# A nanobody against the strands of BWZ02_01255

An arginine, long and positively charged, projects from a strand of the bacterial UPF0235 protein BWZ02_01255, our target. Nearby lie a valine, a leucine and a histidine, offering a nanobody both greasy and polar surfaces. All structures and binding outcomes here are computed, not measured.

Target: MSTSPNPAAANTPAWLRPHSNGVLLRLHVQPRAGRTEVCGEFGDRLKLRVAGPPVDNKANREIIAFLAKALAVSRGEITIVRGETGRDKDVLAHGVTAAAAAAALRT

Starting nanobody: QVQLQESGGGLVQAGGSLRLSCAASGSLNSDTLLGWYRQAPGKQRELVAVILEDNANYADSVKGRFTISRDNAKNTVYLQMDSLRPEDTAVYYCNAFDMDKGGPEYWGQGTQVTVSS

Computed backbone of the complex, before any changes:
């Protein structure tokens, strides 16, 4: 329906920002889940339940592993660039198009 | 508009060091993700390091050897490259991306780094 893309426009998911080599993902993370899974949106972020406790690098490794599998890229293509110790995380993923990432993570 | 200009590339022996600079024309802000990418002949461009404010992240292949930093007063981002290896030979590109607005994305023209054995 939308005619022209606008990065701030309502036609793209608020949690996904295209990048020429991939995407920036804006996540809200809920730890202590039984399994890691996408759980819809939380504000302008994609909500991700994360298996295991919210300690140090364990939650972040689980997030990276989950995203790499979901996006069909290696773990080296996934980088948490903001929020490493917080629940709101900004994650850079390379080797995937914005369309493919949106499809893979859409709830 | 932001324009990026890299400098500091050159030829260096393995084990040596080099410092790359990327000068930005225009204002950078706290939501600007600054980064260094590299492309070796026949390979895809790959991430080397990114910095957002004071939070730096590195590709595994360079962690512990390279350091990204920024000087907001000079509107410049740096890549200090130590313990260089022949595998680090590539054109290095500076990148700027406004994370809050989702773009636009800016690239420099690149600077060649060649590491000889």
């Amino acid at each position: 329906m939308s005619t022209s893309p606008n990065p701030a426009a309502a036609n793209t998911p608020a949690w996904l920002r295209p990048h020429s080599n991939g995407v920036l993902l804006r996540l809200h993370v809920q730890p202590r889940a039984g399994r890691t899974e996408v759980c819809g949106e939380f504000g302008d972020r994609l909500k991700l339940r994360v298996a295991g406790p919210p300690v140090d690098n364990k939650a972040n490794r689980e997030i990276i592993a989950f995203l790499a599998k979901a996006l069909a890229v290696s773990r080296g293509e996934i980088t948490i660039v903001r929020g490493e110790t917080g629940r709101d995380k900004d994650v850079l993923a390379h080797g995937v198009t914005a369309a493919a990432a949106a499809a893979a993570l859409r709830t | 508009q932001v324009q990026l200009q890299e400098s500091g590339g050159g030829l260096v022996q393995a084990g040596g060091s080099l410092r790359l600079s990327c000068a930005a024309s225009g204002s950078l802000n706290s939501d600007t993700l600054l980064g260094w990418y590299r492309q070796a002949p026949g390979k895809q461009r790959e991430l080397v390091a990114v910095i957002l404010e004071d939070n730096a992240n590195y590709a595994d292949s360079v962690k512990g050897r390279f350091t990204i930093s920024r000087d907001n007063a000079k509107n410049t981002v740096y890549l200090q490259m130590d313990s260089l290896r022949p595998e680090d030979t590539a054109v290095y590109y500076c990148n700027a991306f406004d994370m809050d607005k989702g773009g636009p994305e800016y690239w420099g023209q690149g600077t060649q780094v060649t590491v000889s054995s």

Numbering is sequential along each chain, with no antibody scheme. Replacements are always in the binder, and each variant is compared with the working design, the best so far.

## CDR3 and CDR2 along the strands

Problem: Binder M99, in CDR3, rests against target L24, V81 and D90. Would one anticipate weaker predicted binding from M to L at position 99?

Solution: No, better binding is predicted, and this becomes the working design. Leucine keeps target L24 and V81, trades D90 for R82, and makes a backbone hydrogen bond to R26. Its compact, branched shape probably suits this hydrophobic patch.

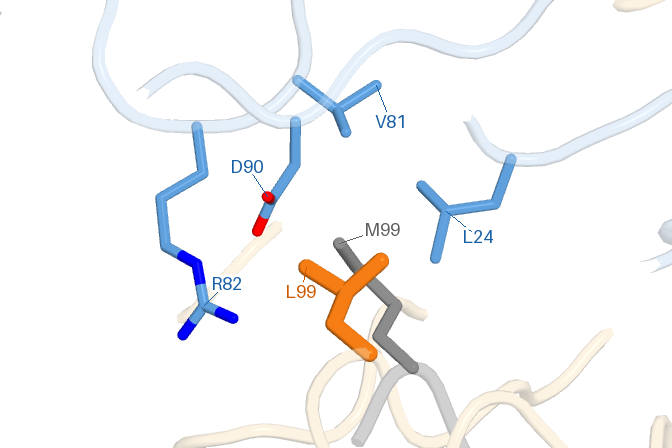
M to L at position 99 near target L24, V81, R82 and D90, with the old side chain gray, the new orange and target residues blue. Dashes in these pictures mark polar contacts in a single prediction; the text goes by what most predictions agree on, which may be fewer bonds.

Problem: Binder L52, in CDR2, leans on target R82. L to I at position 52 would impair predicted recognition. True?

Solution: Not true; predicted recognition stays steady, and leucine remains. Isoleucine touches the same arginine, so either shape seems to serve.

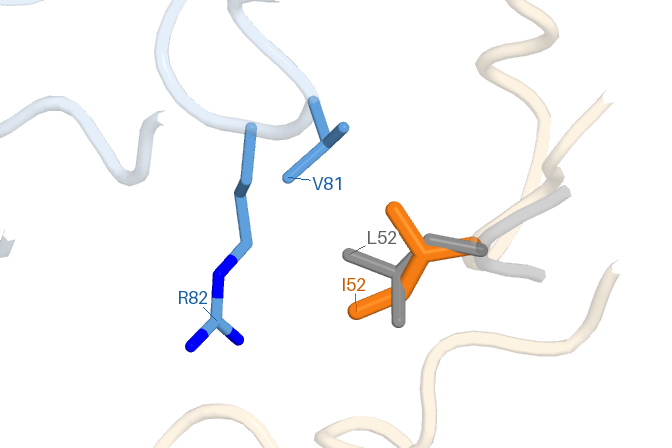
L to I at position 52, near target V81 and R82.

Problem: Binder N57 touches target T79 and hydrogen-bonds to the I80 backbone, while binder E105 bonds to target H19 and the S20 backbone. What happens with N to H at position 57 and E to D at position 105?

Solution: Predicted recognition improves, and both are carried forward. The histidine lies against target T79 and V81, and the shorter acid keeps both hydrogen bonds. The binder's framework also gains bonds to target H94 and N21. Either replacement could be responsible.

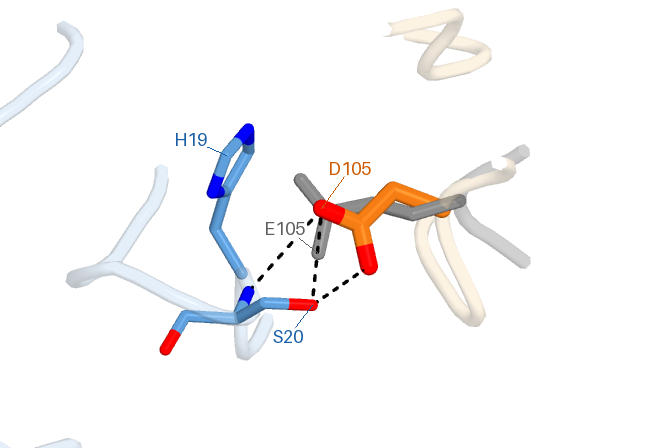
E to D at position 105, beside target H19 and S20.

Problem: Binder L99 covers target L24, V81 and R82, and binder D105 holds target H19 and S20. Do L to R at position 99 and D to H at position 105 weaken predicted binding?

Solution: Yes, predicted binding is far weaker, with no reliable placement of the nanobody. A positive charge on a greasy patch beside an arginine is a plausible cause, as is losing the acid.

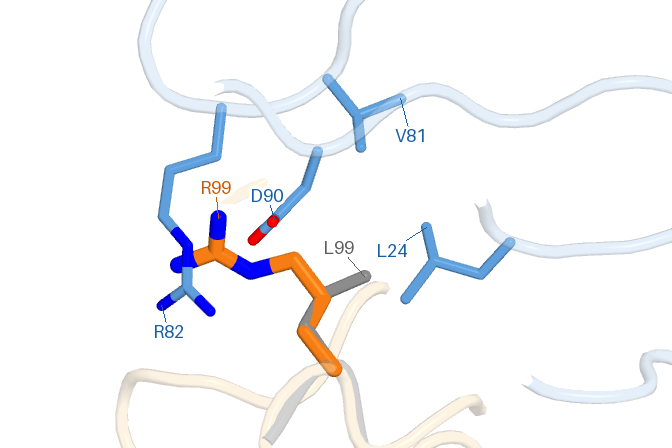
L to R at position 99, overlaid on the earlier pose near target L24, V81, R82 and D90.

## CDR1 and the bend of CDR3

Problem: Binder D31, in CDR1, forms a salt bridge with target R82, while binder N95 grazes target H19. Is weaker binding predicted for D to Y at position 31 and N to G at position 95?

Solution: Yes, much weaker binding is predicted, and the complex has no trustworthy arrangement. Tyrosine cannot supply the salt bridge, though glycine may also loosen the base of CDR3.

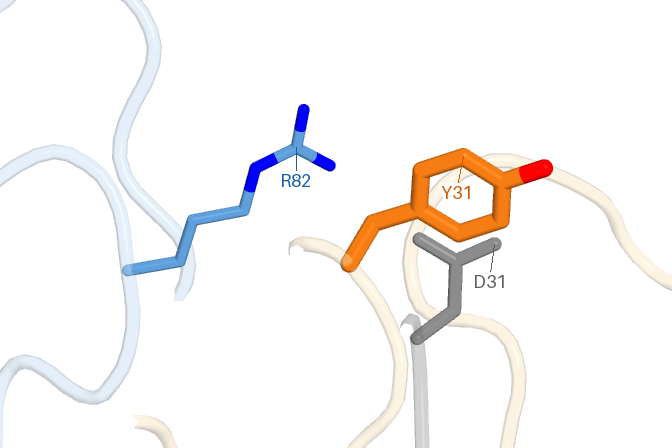
D to Y at position 31, near target R82.

Problem: Binder L33 meets target V81, as does binder L99, which also touches L24 and R82. L to I at position 33 with L to W at position 99 would impair predicted recognition. True?

Solution: True, predicted recognition falls sharply. Isoleucine only skims target L24 and V81, while tryptophan lies against L24, R26 and D90. Both lose their hold on V81, which may explain the drop.

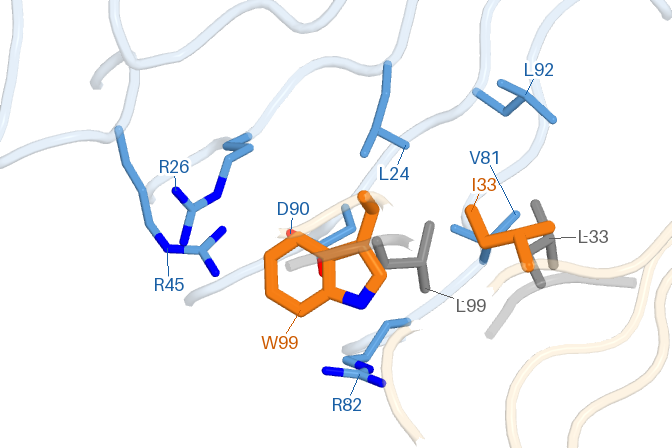
L to W at position 99 and L to I at position 33, around target L24, R26, V81, R82 and D90.

Problem: Binder L28 has no lasting target contact, and binder G102 brushes target R17. How do L to I at position 28 and G to D at position 102 affect predicted recognition?

Solution: It improves in the prediction, and both join the working design. Neither new side chain adds a firm contact, but binder F97 and the D98 backbone now engage target R17. The effect may be indirect, through loop shape, and cannot be assigned to either replacement.

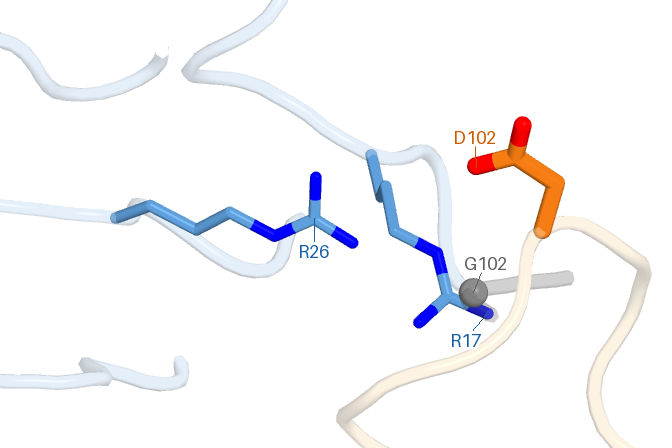
G to D at position 102, near target R17 and R26.

Problem: Binder L99 sits on target L24, V81 and R82, and binder D105 on target H19 and S20. Are L to I at position 99 and D to E at position 105 predicted to make a weaker binder?

Solution: Yes, a far weaker one by prediction. Glutamate still bonds to target H19 and S20, but isoleucine loses V81. Branching nearer the backbone may fit poorly, though the two effects are not separated.

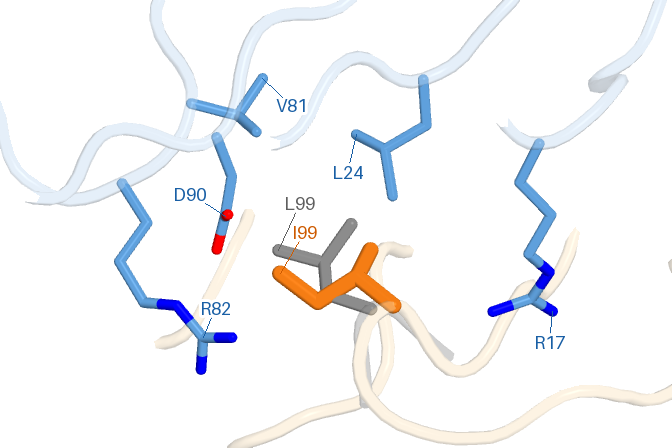
L to I at position 99, among target R17, L24, V81, R82 and D90.

Problem: Binder D102 only grazes target R17. Would one anticipate weaker predicted binding from D to T at position 102?

Solution: No, comparable binding is expected, and aspartate stays. Threonine makes the same faint contact, suggesting that negative charge matters little here.

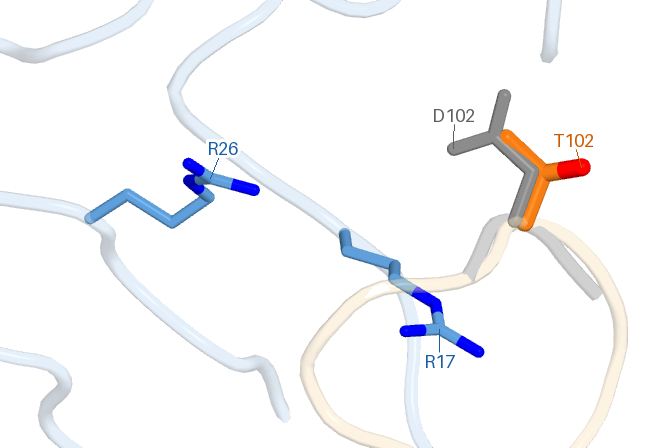
D to T at position 102, near target R17 and R26.

Problem: Binder L33 touches target V81, and the backbone of binder G103 bonds to target R17. L to G at position 33 with G to A at position 103 would impair predicted recognition. True?

Solution: True, and the predicted loss is large. Position 33 leaves the target, and alanine loses the R17 bond. Missing hydrophobic cover, a stiffer loop or both could be to blame.

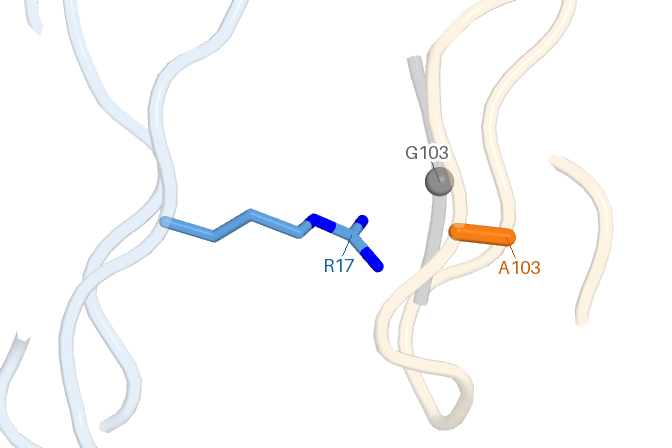
G to A at position 103, beside target R17.

## Charged residues and the hydrophobic patch

Problem: Binder D100 pairs with target R82 but sits near the like-charged D90, while binder D105 bonds to target S20. What follows from D to Q at position 100 and D to N at position 105?

Solution: Predicted recognition suffers. Glutamine makes a backbone bond to target R17 but no salt bridge, and asparagine merely brushes H19. Any relief from repulsion apparently fails to repay these losses.

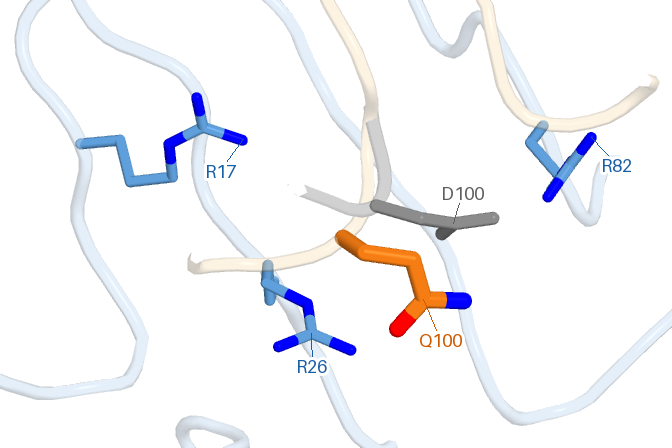
D to Q at position 100, near target R17, R26 and R82.

Problem: Binder L99 covers target L24, V81 and R82, and its backbone bonds to R17. Does L to Q at position 99 weaken predicted binding?

Solution: Yes, predicted binding drops greatly. Glutamine keeps target R17 and L24 but gives up V81 and R82. A polar amide seems a poor cover for this patch.

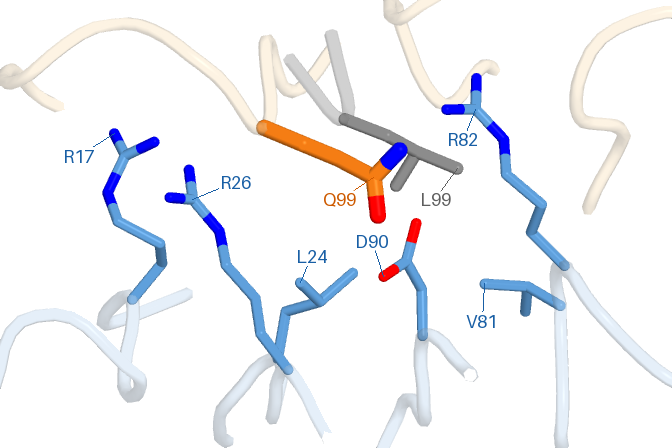
L to Q at position 99, among target R17, L24, V81 and R82.

Problem: Binder D105 touches target H19 and bonds to both the side chain and backbone of S20. Is weaker binding predicted for D to I at position 105?

Solution: Yes, far weaker binding is predicted. Isoleucine still touches target H19, but its side chain cannot hydrogen-bond, and binder W107 also loses its bond to S20. This edge appears to need a polar partner.

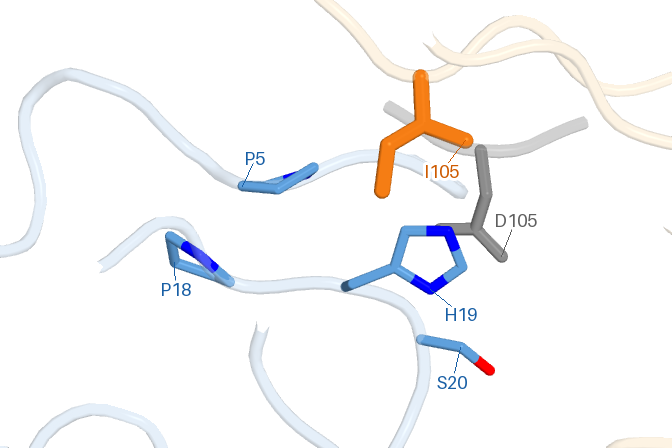
D to I at position 105, near target P18, H19 and S20.

Problem: The backbone of binder K101 bonds to target R17, and binder D105 to target S20. K to I at position 101 with D to E at position 105 would impair predicted recognition. True?

Solution: True, predicted recognition declines. Glutamate bonds to target H19 and S20, but isoleucine makes only glancing contacts, and binder D100 loses its salt bridge with target R82. The loop may have shifted, through either replacement.

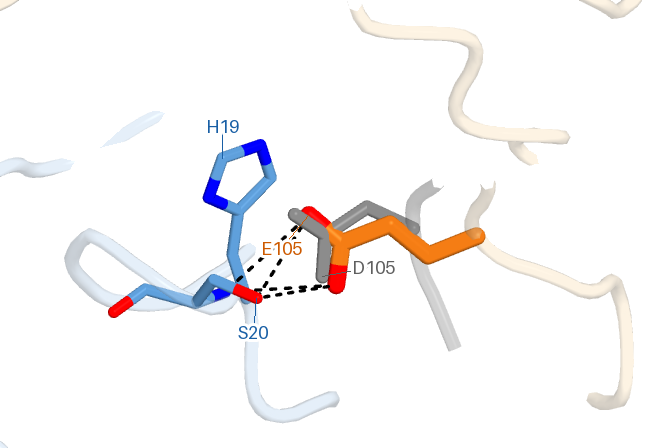
D to E at position 105, beside target H19 and S20.

Problem: Binder D31 pairs its charge with target R82. How does D to G at position 31 affect predicted recognition?

Solution: Predicted recognition suffers badly. Glycine scarcely reaches the arginine. As the only replacement, it points to this salt bridge as an anchor, although added flexibility may contribute.

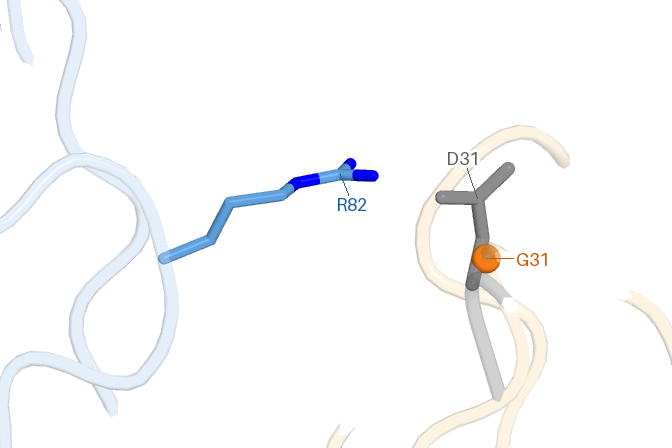
D to G at position 31, near target R82.

## Aromatic rings and their neighbours

Problem: Binder F97, in CDR3, nestles against target R17, H19 and L24. Is F to Y at position 97 predicted to make a weaker binder?

Solution: Yes, much weaker in the prediction. Tyrosine keeps target H19 and L24 but loses R17, and binder Y37 and N95 lose bonds to target H94 and H19 respectively. The extra hydroxyl may not fit without moving its neighbours.

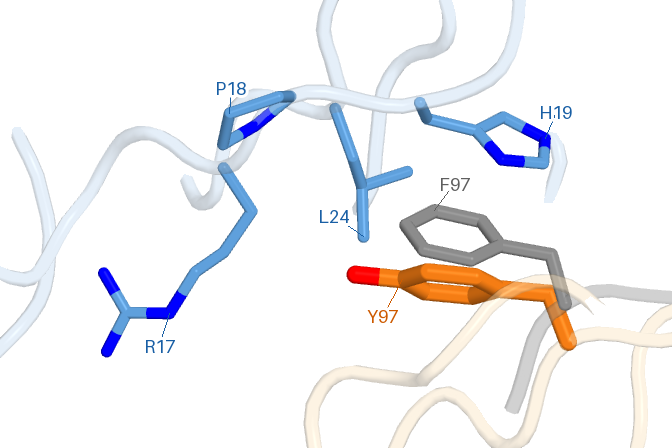
F to Y at position 97, among target R17, P18, H19 and L24.

Problem: Binder H57 meets target T79 and bonds to the I80 backbone, while binder L99 covers target L24, V81 and R82. Would one anticipate weaker predicted binding from H to F at position 57 and L to Q at position 99?

Solution: Yes, far weaker binding is predicted. Phenylalanine touches target T79 and V81 without the hydrogen bond, and glutamine again leaves V81. Glutamine alone already brings a large loss, so phenylalanine's effect is unclear.

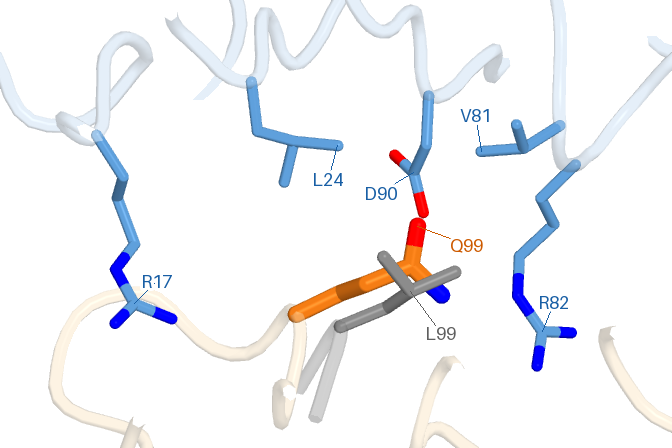
L to Q at position 99, near target L24, V81, R82 and D90.

Problem: Binder L33 rests on target V81, and binder F97 on target R17, H19 and L24. L to F at position 33 with F to R at position 97 would impair predicted recognition. True?

Solution: True, predicted recognition collapses, and no dependable complex emerges. Arginine may repel target R17, or the larger ring may crowd V81.

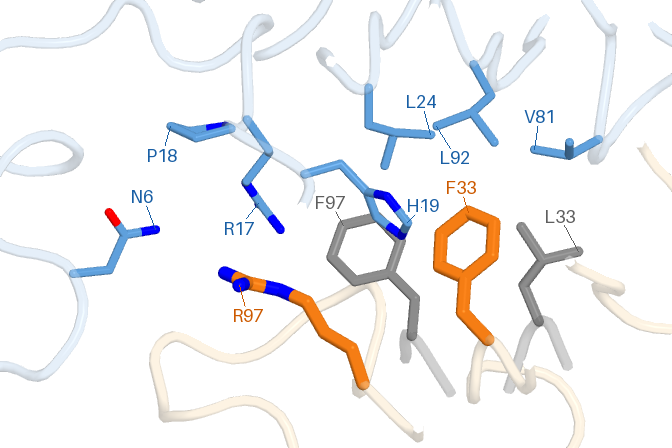
F to R at position 97 and L to F at position 33, around target R17, H19, L24 and V81.

Problem: Binder F97 contacts target R17, H19 and L24, and binder D100 pairs with target R82. What comes of F to Y at position 97 and D to G at position 100?

Solution: Predicted recognition is far poorer. Tyrosine again loses target R17, and glycine has no stable contact. Tyrosine is costly by itself, so glycine's share is unknown.

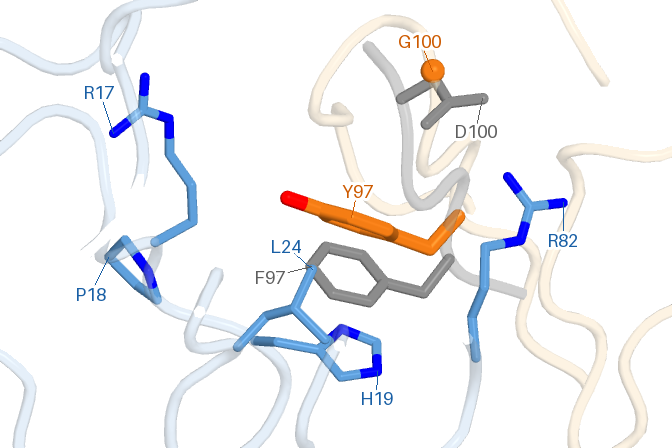
F to Y at position 97 and D to G at position 100, near target R17, H19, L24 and R82.

## What this target wants

The best design carries I28, H57, L99, D102 and D105. Its modelled interface is confident, and it is predicted to bind far better than the starting nanobody.

Final nanobody: QVQLQESGGGLVQAGGSLRLSCAASGSINSDTLLGWYRQAPGKQRELVAVILEDNAHYADSVKGRFTISRDNAKNTVYLQMDSLRPEDTAVYYCNAFDLDKDGPDYWGQGTQVTVSS

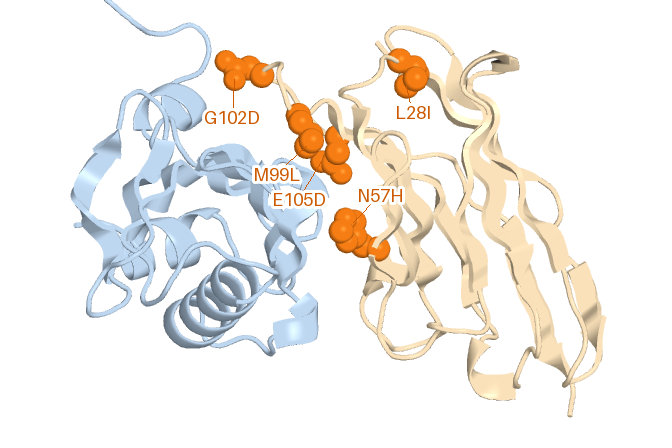
The final complex, with the target pale blue, the binder pale orange and side chains differing from the start as orange spheres.

The predictions favor a closely fitted hydrophobic centre: leucine at binder position 99 over target L24 and V81, and phenylalanine at 97 against target R17, H19 and L24. Leucine at 33 also covers V81, though it is never replaced alone.

Around that centre, they favor aspartate at binder position 31 for target R82 and an acid at 105 for target H19 and S20. Aspartate at 100, histidine at 57 and the CDR3 backbone bonds to target R17 look worth keeping, on less direct evidence. Binder positions 52 and 102 tolerate the modest replacements tried.

The predictions argue against polar or bulky side chains at 99, even an added hydroxyl at 97, a hydrophobic residue at 105, and removing the acid at 31.